Mutations in a minibinder designed against 4a-hydroxytetrahydrobiopterin dehydratase

The target was the enzyme 4a-hydroxytetrahydrobiopterin dehydratase, and the binder was a 70-residue miniprotein.

Target sequence: MPFTQEEIEAHLEKLEGWELEEGRWIVRKYNFSSFMKGIAFVDEVAAISEAFNHHPFITIDYKTVTLRLTSWDDGGIMAVDIKEAQQYNEAFEKMRSSH

Starting binder: MSLYIYINYPLPDGKVAKIPIRFDRDPATGRRRMTRLRVRFEGDGFDSDDERYVRAEIELLAEQLARPAR

The two are predicted to dock like this:
Amino acid sequence: MPFTQEEIEAHLEKLEGWELEEGRWIVRKYNFSSFMKGIAFVDEVAAISEAFNHHPFITIDYKTVTLRLTSWDDGGIMAVDIKEAQQYNEAFEKMRSSH
Amino acid sequence: MSLYIYINYPLPDGKVAKIPIRFDRDPATGRRRMTRLRVRFEGDGFDSDDERYVRAEIELLAEQLARPAR
């Protein structure tokens, strides 16, 4: 069963930068110093999404990458969406800590 | 599995290329292949040089994203 809005908000308190959108999407924007660094991040996102067999919507506005997640077939946000968002945050942090 | 990426790529003079891209995974090799590309230009004064430039940039991106999943 999809999470209630209250449950989603509780999970989002632990997820840096992710916000609830329209009651059915969780969304985060990631900013990069160059277009190609954003592309490198999208490459990591693609790999993670394949491992989950669950893919976000990806928008690239030059140096800003936006990820949007929902479990469409389940009618809302599921545990997989939260877990996947966590891994995207971890990937982003690893990229920021490398030179 | 299909990967959908929407790119808003700025060009000189305030022009913007809007680029929805679809990749599909070849199950035999694990490589992603670009299976759909549409480039739409917003703003005035686009010409064939602008289009050639954007397409060259997109080909580089497609090559990077065509690598097998890690």

The site comprised a helical face of the target, from Phe35 to Glu50, and a neighbouring strand, Phe57 to Asp61, with its flanking loops. Initially, the binder's first strand paired with the target strand through backbone hydrogen bonds, while the binder's helix lay against the target's Ile39, Val42 and Asp43.

Structures and binding effects alike were computed by a predictive model, not measured. Each candidate was made from, and compared with, the best design so far, called the incumbent. All mutations were in the binder.

1. Arg32Lys in the third strand and Leu65Tyr in the helix left the modelled interaction about as strong as before. Arg32 had only grazed the target, whereas Lys32 formed a salt bridge with target Asp43. Leu65 had rested on the target's Val42 and Asp43; Tyr65 lay against Met36, Ile39 and Asp43, hydrogen-bonding to the last. The binder shifted and lost backbone pairing with target Ile58, which may have offset these gains. The starting design remained the incumbent.

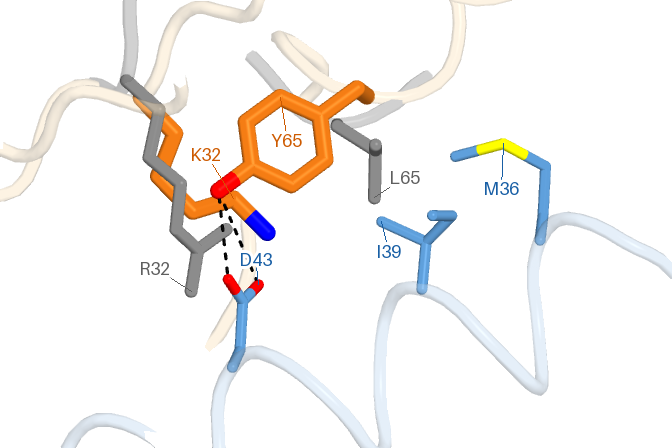
Leu65Tyr and Arg32Lys near target Met36, Ile39 and Asp43, with the old binder overlaid on the new pose, old side chains gray, new ones orange and target residues blue. Here and below, any dashes link polar atoms that lie close in one sampled model; a bond that most other predictions lack is treated as absent in the text.

2. Asp44Arg, in a loop, made no appreciable difference in silico and was not kept. Neither side chain touched the target consistently, so the charge reversal probably lay too far from the interface to matter.

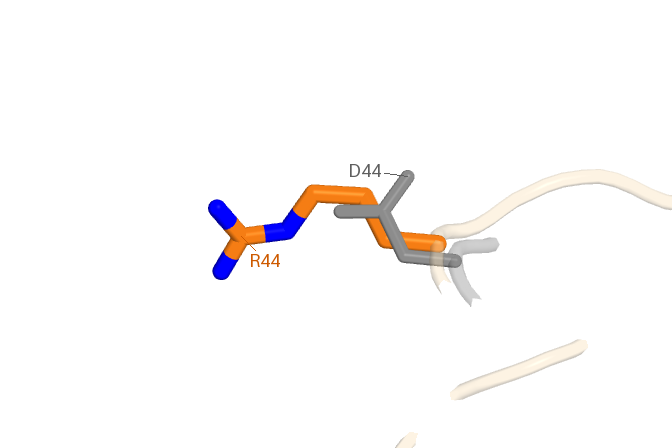
Asp44Arg, with no target residue close enough to be drawn.

3. With Glu42Ile in the fourth strand and Glu57Ala in the helix, the modelled interaction became stronger. Position 42 had no steady target contact before or after. Glu57 had also lacked one, but Ala57 packed against target Phe35, and a methyl group plausibly suited that aromatic ring better than a carboxylate. Elsewhere, binder Ile5 reached target Val42 and binder Arg32 formed a salt bridge with target Glu50. Both mutations were carried forward, their separate contributions unknown.

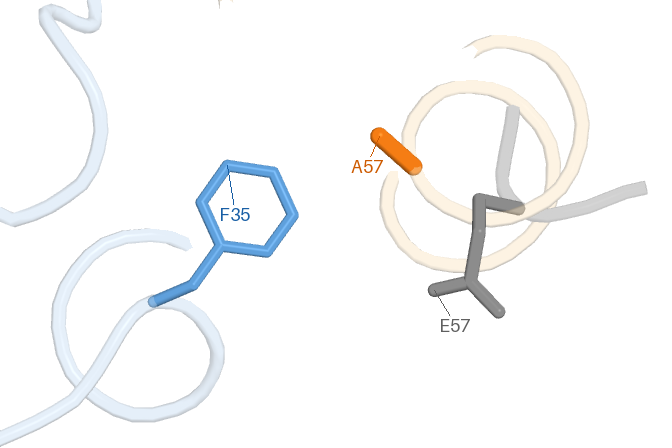
Glu57Ala beside target Phe35.

4. Tyr4Arg, Tyr6Met and Pro10Leu, all in the first strand, were expected to hurt binding severely. Tyr4 had brushed target Ile58, Tyr6 had paired with the target's Ile58 and Ile60 while resting on Thr59, and Pro10 had packed against target Tyr62. Afterwards, the model could not place the binder reliably. Replacing two aromatic residues and a rigid proline may have unsettled the pairing strand, but no single cause could be identified. The incumbent stood.

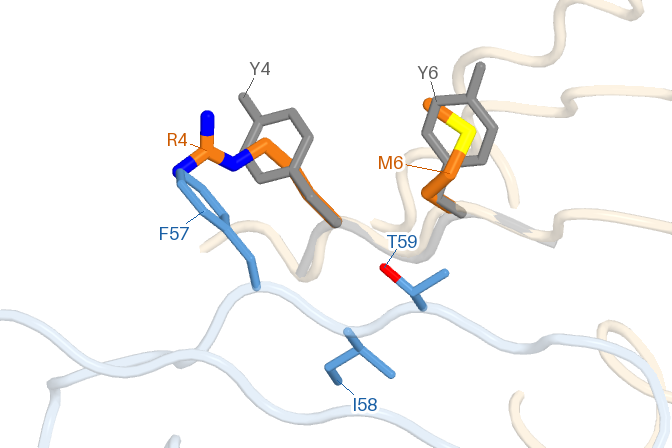
Tyr6Met and Tyr4Arg near target Phe57, Ile58 and Thr59.

5. The candidate carrying Ala57Phe in the helix and Arg67Asn in a loop underperformed by a wide margin in silico. Phe57 still touched target Phe35, but neutral Asn67 lost the salt bridge that Arg67 had made with target Asp43. Binder Asn8 also lost its backbone hydrogen bond to target Tyr62. Added bulk, lost charge or both could have been responsible, and the pair was discarded.

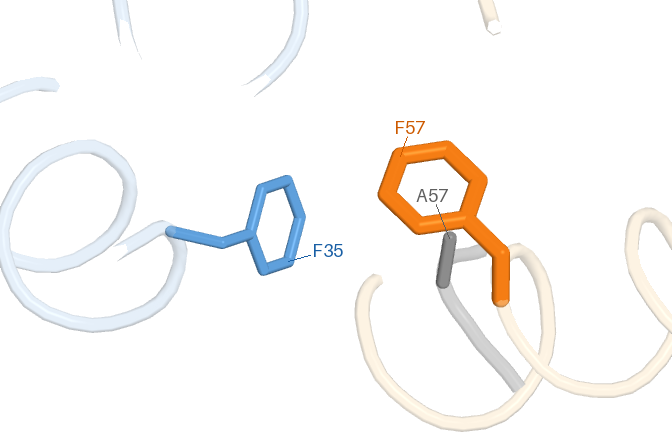
Ala57Phe beside target Phe35.

6. Tyr9Trp, in the first strand, weakened the modelled interaction and was rejected. Like tyrosine, tryptophan packed against the target's Phe35 and Tyr62. However, binder Ile5 lost contact with target Val42, and binder Ala57 with target Phe35, suggesting that the larger ring disturbed the surrounding fit.

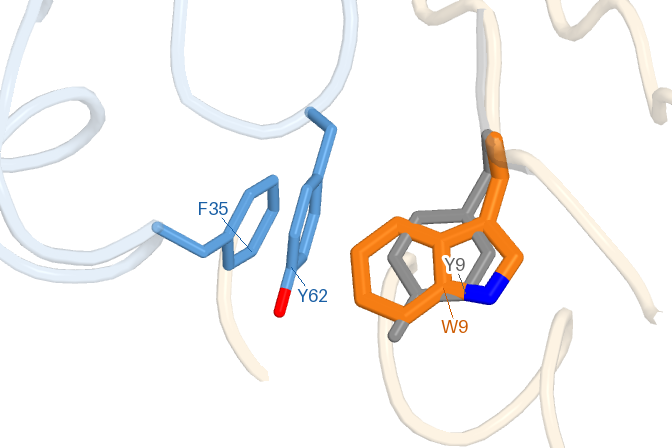
Tyr9Trp with target Phe35 and Tyr62.

7. Leu3Asn in the first strand, together with Leu61Phe in the helix, was expected to hurt greatly. The leucines had packed against the target's Ala46 and Ile39, respectively, and without them no dependable binding arrangement emerged. Asparagine may have been too polar for its nonpolar neighbour, or phenylalanine too bulky for the space between the helices. Neither was retained.

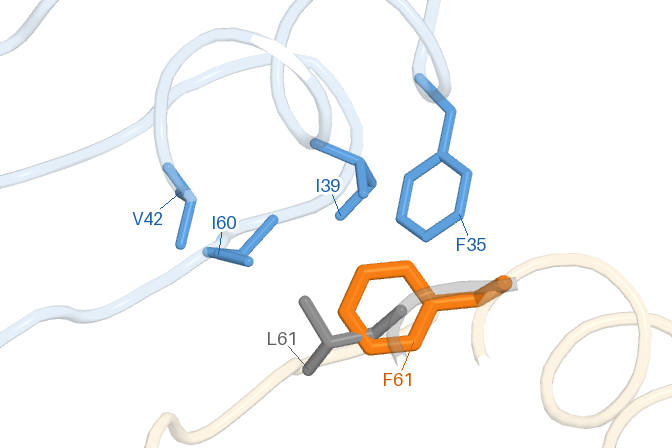
Leu61Phe near target Phe35, Ile39, Val42 and Ile60.

8. The combination of Tyr4Trp in the first strand and Leu61Met in the helix underperformed the incumbent in silico and was dropped. Trp4, like Tyr4, only skimmed target Ile58, and Met61 kept the contact with target Ile39. Binder Leu60 lost its packing against target Phe35, but the contacts otherwise explained little.

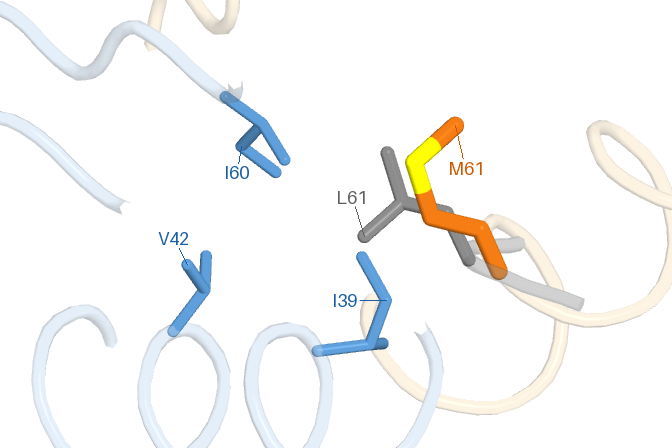
Leu61Met near target Ile39, Val42 and Ile60.

9. Met1Ser at the N-terminus, Phe23Leu in the second strand and Gln64Arg in the helix were together expected to help. Ser1 largely gave up methionine's packing on the target's Asn53 and His55, while Leu23 came into light contact with target Ala46. Gln64 had touched the target's Ile39, Ala40 and Asp43, hydrogen-bonding to the last; Arg64 instead lay against Met36. Binder Leu3 and Ile7 gained contacts with target Ile58 and Phe35, respectively, although other contacts with Phe35 and Tyr62 were lost. Better seating of the first strand may have explained the gain, and all three mutations entered the incumbent.

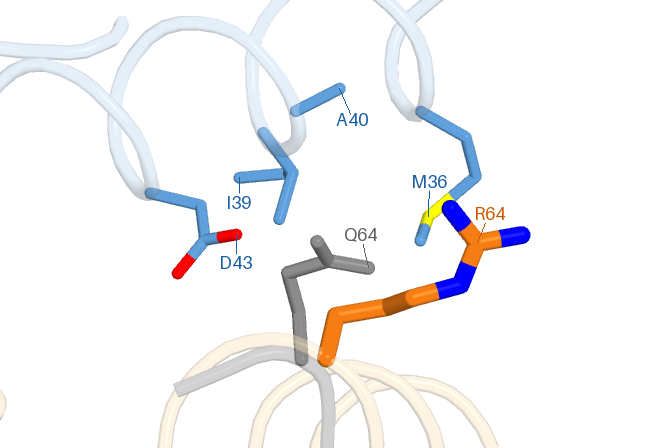
Gln64Arg near target Met36, Ile39, Ala40 and Asp43.

10. Ser1Asn at the N-terminus, with Leu3Val and Ile5Lys in the first strand, made the modelled interaction much weaker. Ser1 had hardly engaged the target, but Leu3 had covered the target's Ala46, His55 and Ile58, and Ile5 its Val42, Ile58 and Ile60. The new complex could not be modelled with confidence. Burying a lysine in this hydrophobic patch was a likely cost, though shortening Leu3 may also have contributed. The incumbent was unchanged.

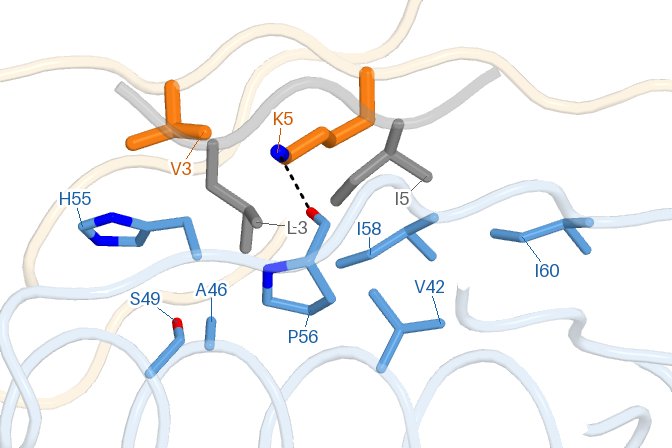
Ile5Lys and Leu3Val near target Val42, Ala46, His55, Ile58 and Ile60.

11. A candidate with Asn8Asp in the first strand and Arg64Glu in the helix underperformed badly in silico and was set aside. Asn8 had paired with the backbone of the target's Ile60 and Tyr62 and hydrogen-bonded to Asp61, while Arg64 had rested on target Met36. The mutant's position on the target was uncertain. Both mutations added negative charge near target carboxylates, Asp61 and Asp43, so repulsion was a plausible cause.

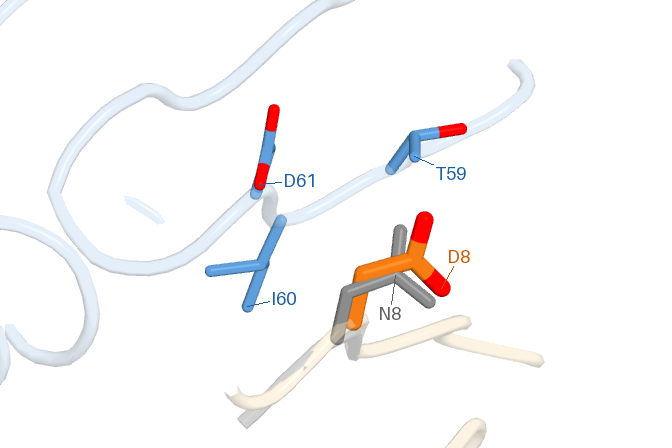
Asn8Asp near target Thr59, Ile60 and Asp61.

12. Arg32Lys in the third strand, now paired with Leu65Val in the helix, was expected to hurt substantially. Lys32 kept the salt bridge with target Asp43 but lost arginine's hydrogen bond to that residue's backbone. Val65 touched only target Asp43, whereas leucine had also reached Ile39 and Val42. Since Arg32Lys had been tolerated in candidate 1, lost hydrophobic packing seemed the likelier cause, although the background differed. Neither mutation was adopted.

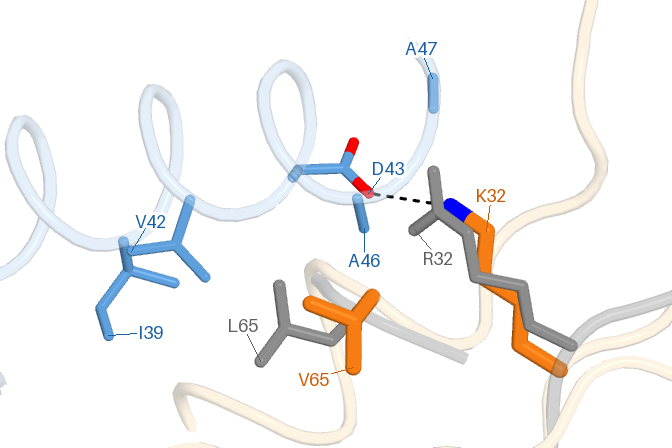
Leu65Val and Arg32Lys near target Ile39, Val42, Asp43 and Ala46.

13. With Asn8Arg alone in the first strand, the modelled interaction grew weaker. Arginine preserved the backbone pairing and replaced the hydrogen bond to target Asp61 with a salt bridge. These contacts did not explain the decline, though a long, flexible side chain may have fitted less well than a compact amide. Asn8 stayed.

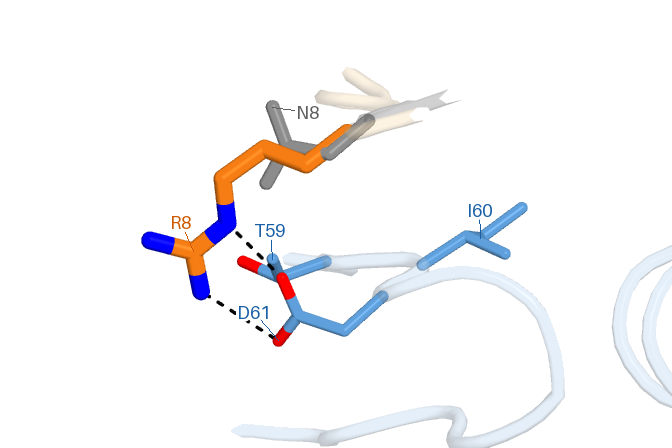
Asn8Arg near target Thr59, Ile60 and Asp61.

14. Leu65Tyr, this time the only mutation, underperformed sharply in silico. The tyrosine hydrogen-bonded to target Asp43 but gave up leucine's helix-to-helix packing on the target's Ile39 and Val42, and binder Arg32 lost its salt bridge with Asp43. In candidate 1, with Lys32 and an earlier background, tyrosine had reached target Ile39 and Met36. Its cost therefore seemed to depend on whether it found hydrophobic partners. Leu65 was retained.

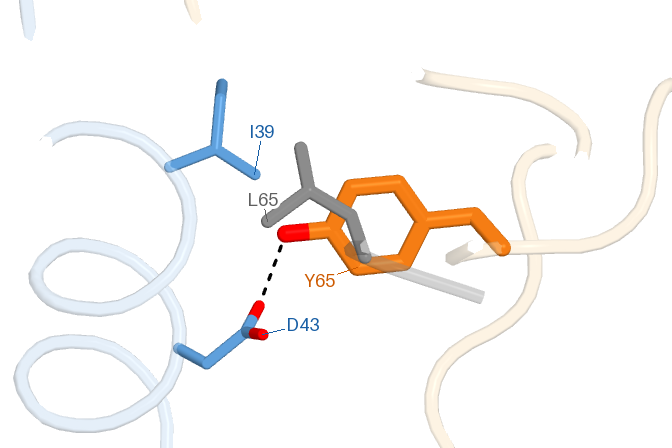
Leu65Tyr near target Ile39 and Asp43, with the old binder overlaid on the new pose.

15. Arg36Val, in the third strand, was expected to help and joined the incumbent. Neither residue made steady contact with the target, and binder Arg64 lost its contact with target Met36, so the interface offered no explanation. Valine favors strands and may have steadied the binder's own sheet.

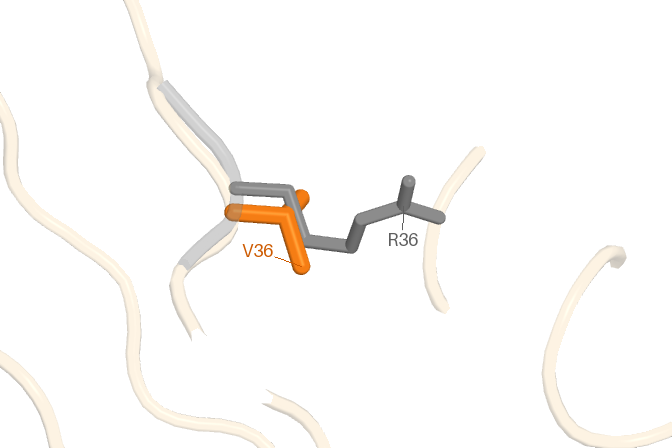
Arg36Val, with no target residue close enough to be drawn.

16. The helix mutations Tyr53Glu and Leu61Ala together outperformed the incumbent in silico and were kept. Position 53 stayed clear of the target. Leu61 had touched the target's Phe35 and Ile39, whereas Ala61 touched only Ile39. A smaller side chain may have let the helices fit together better, consistent with the declines seen with phenylalanine and methionine here, but position 61 was never changed alone.

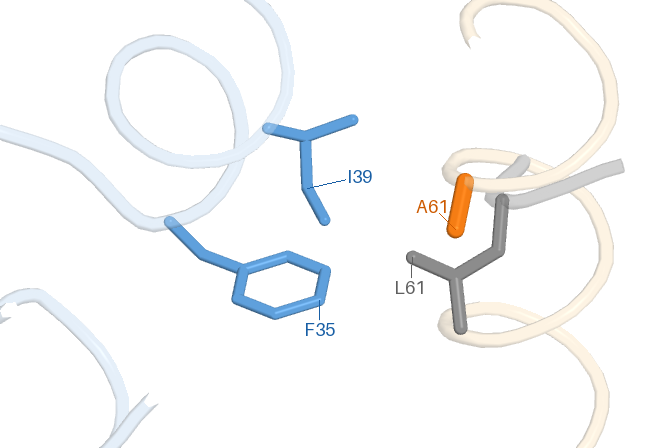
Leu61Ala near target Phe35 and Ile39.

Candidate 16 was the best design overall. It carried Met1Ser, Phe23Leu, Arg36Val, Glu42Ile, Tyr53Glu, Glu57Ala, Leu61Ala and Gln64Arg. Its interface was predicted confidently, and its modelled interaction was far stronger than that of the starting design.

Final binder: SSLYIYINYPLPDGKVAKIPIRLDRDPATGRRRMTVLRVRFIGDGFDSDDEREVRAAIELAAERLARPAR

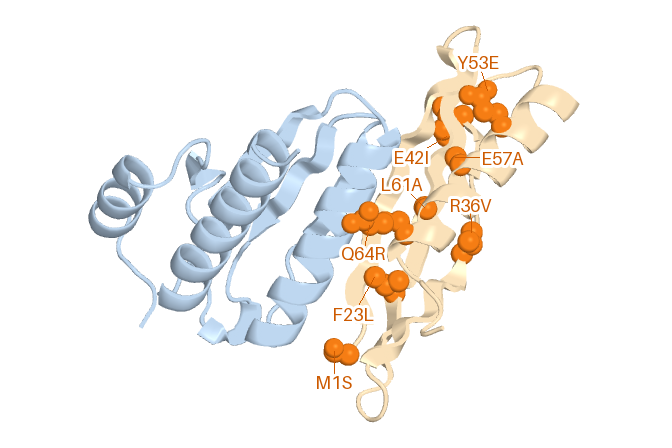
The final complex, with the target pale blue, the binder pale orange and side chains that differ from the start shown as orange spheres.

Overall, the predictions favored a binder strand paired with the backbone of the target's Ile58, Ile60 and Tyr62 through binder Tyr6 and Asn8. Aliphatic side chains at binder positions 3, 5 and 7 covered the target's Phe35, Val42, Ala46, Ile58 and Ile60, while binder Tyr9 and Pro10 met target Tyr62. Neutral asparagine was the preferred partner for target Asp61. On the binder helix, the predictions favored leucine at 65, against the target's Ile39 and Val42, and, less certainly, alanine at 57 and 61. Arginines complemented the acidic face of the target helix in the final model, with binder Arg32 and Arg64 bridging to Asp43 and binder Arg25 to Glu50.

The clearest changes to avoid were arginine at binder position 8, tryptophan at 9 and, once the interface had been refined, tyrosine at 65. Combined mutations also argued against polar or charged residues at 3 and 5, acids at 8 and 64, large side chains at 57 and 61, and valine at 65. A new hydrogen bond or salt bridge did not by itself ensure stronger predicted binding, and preserving the hydrophobic fit appeared to matter more.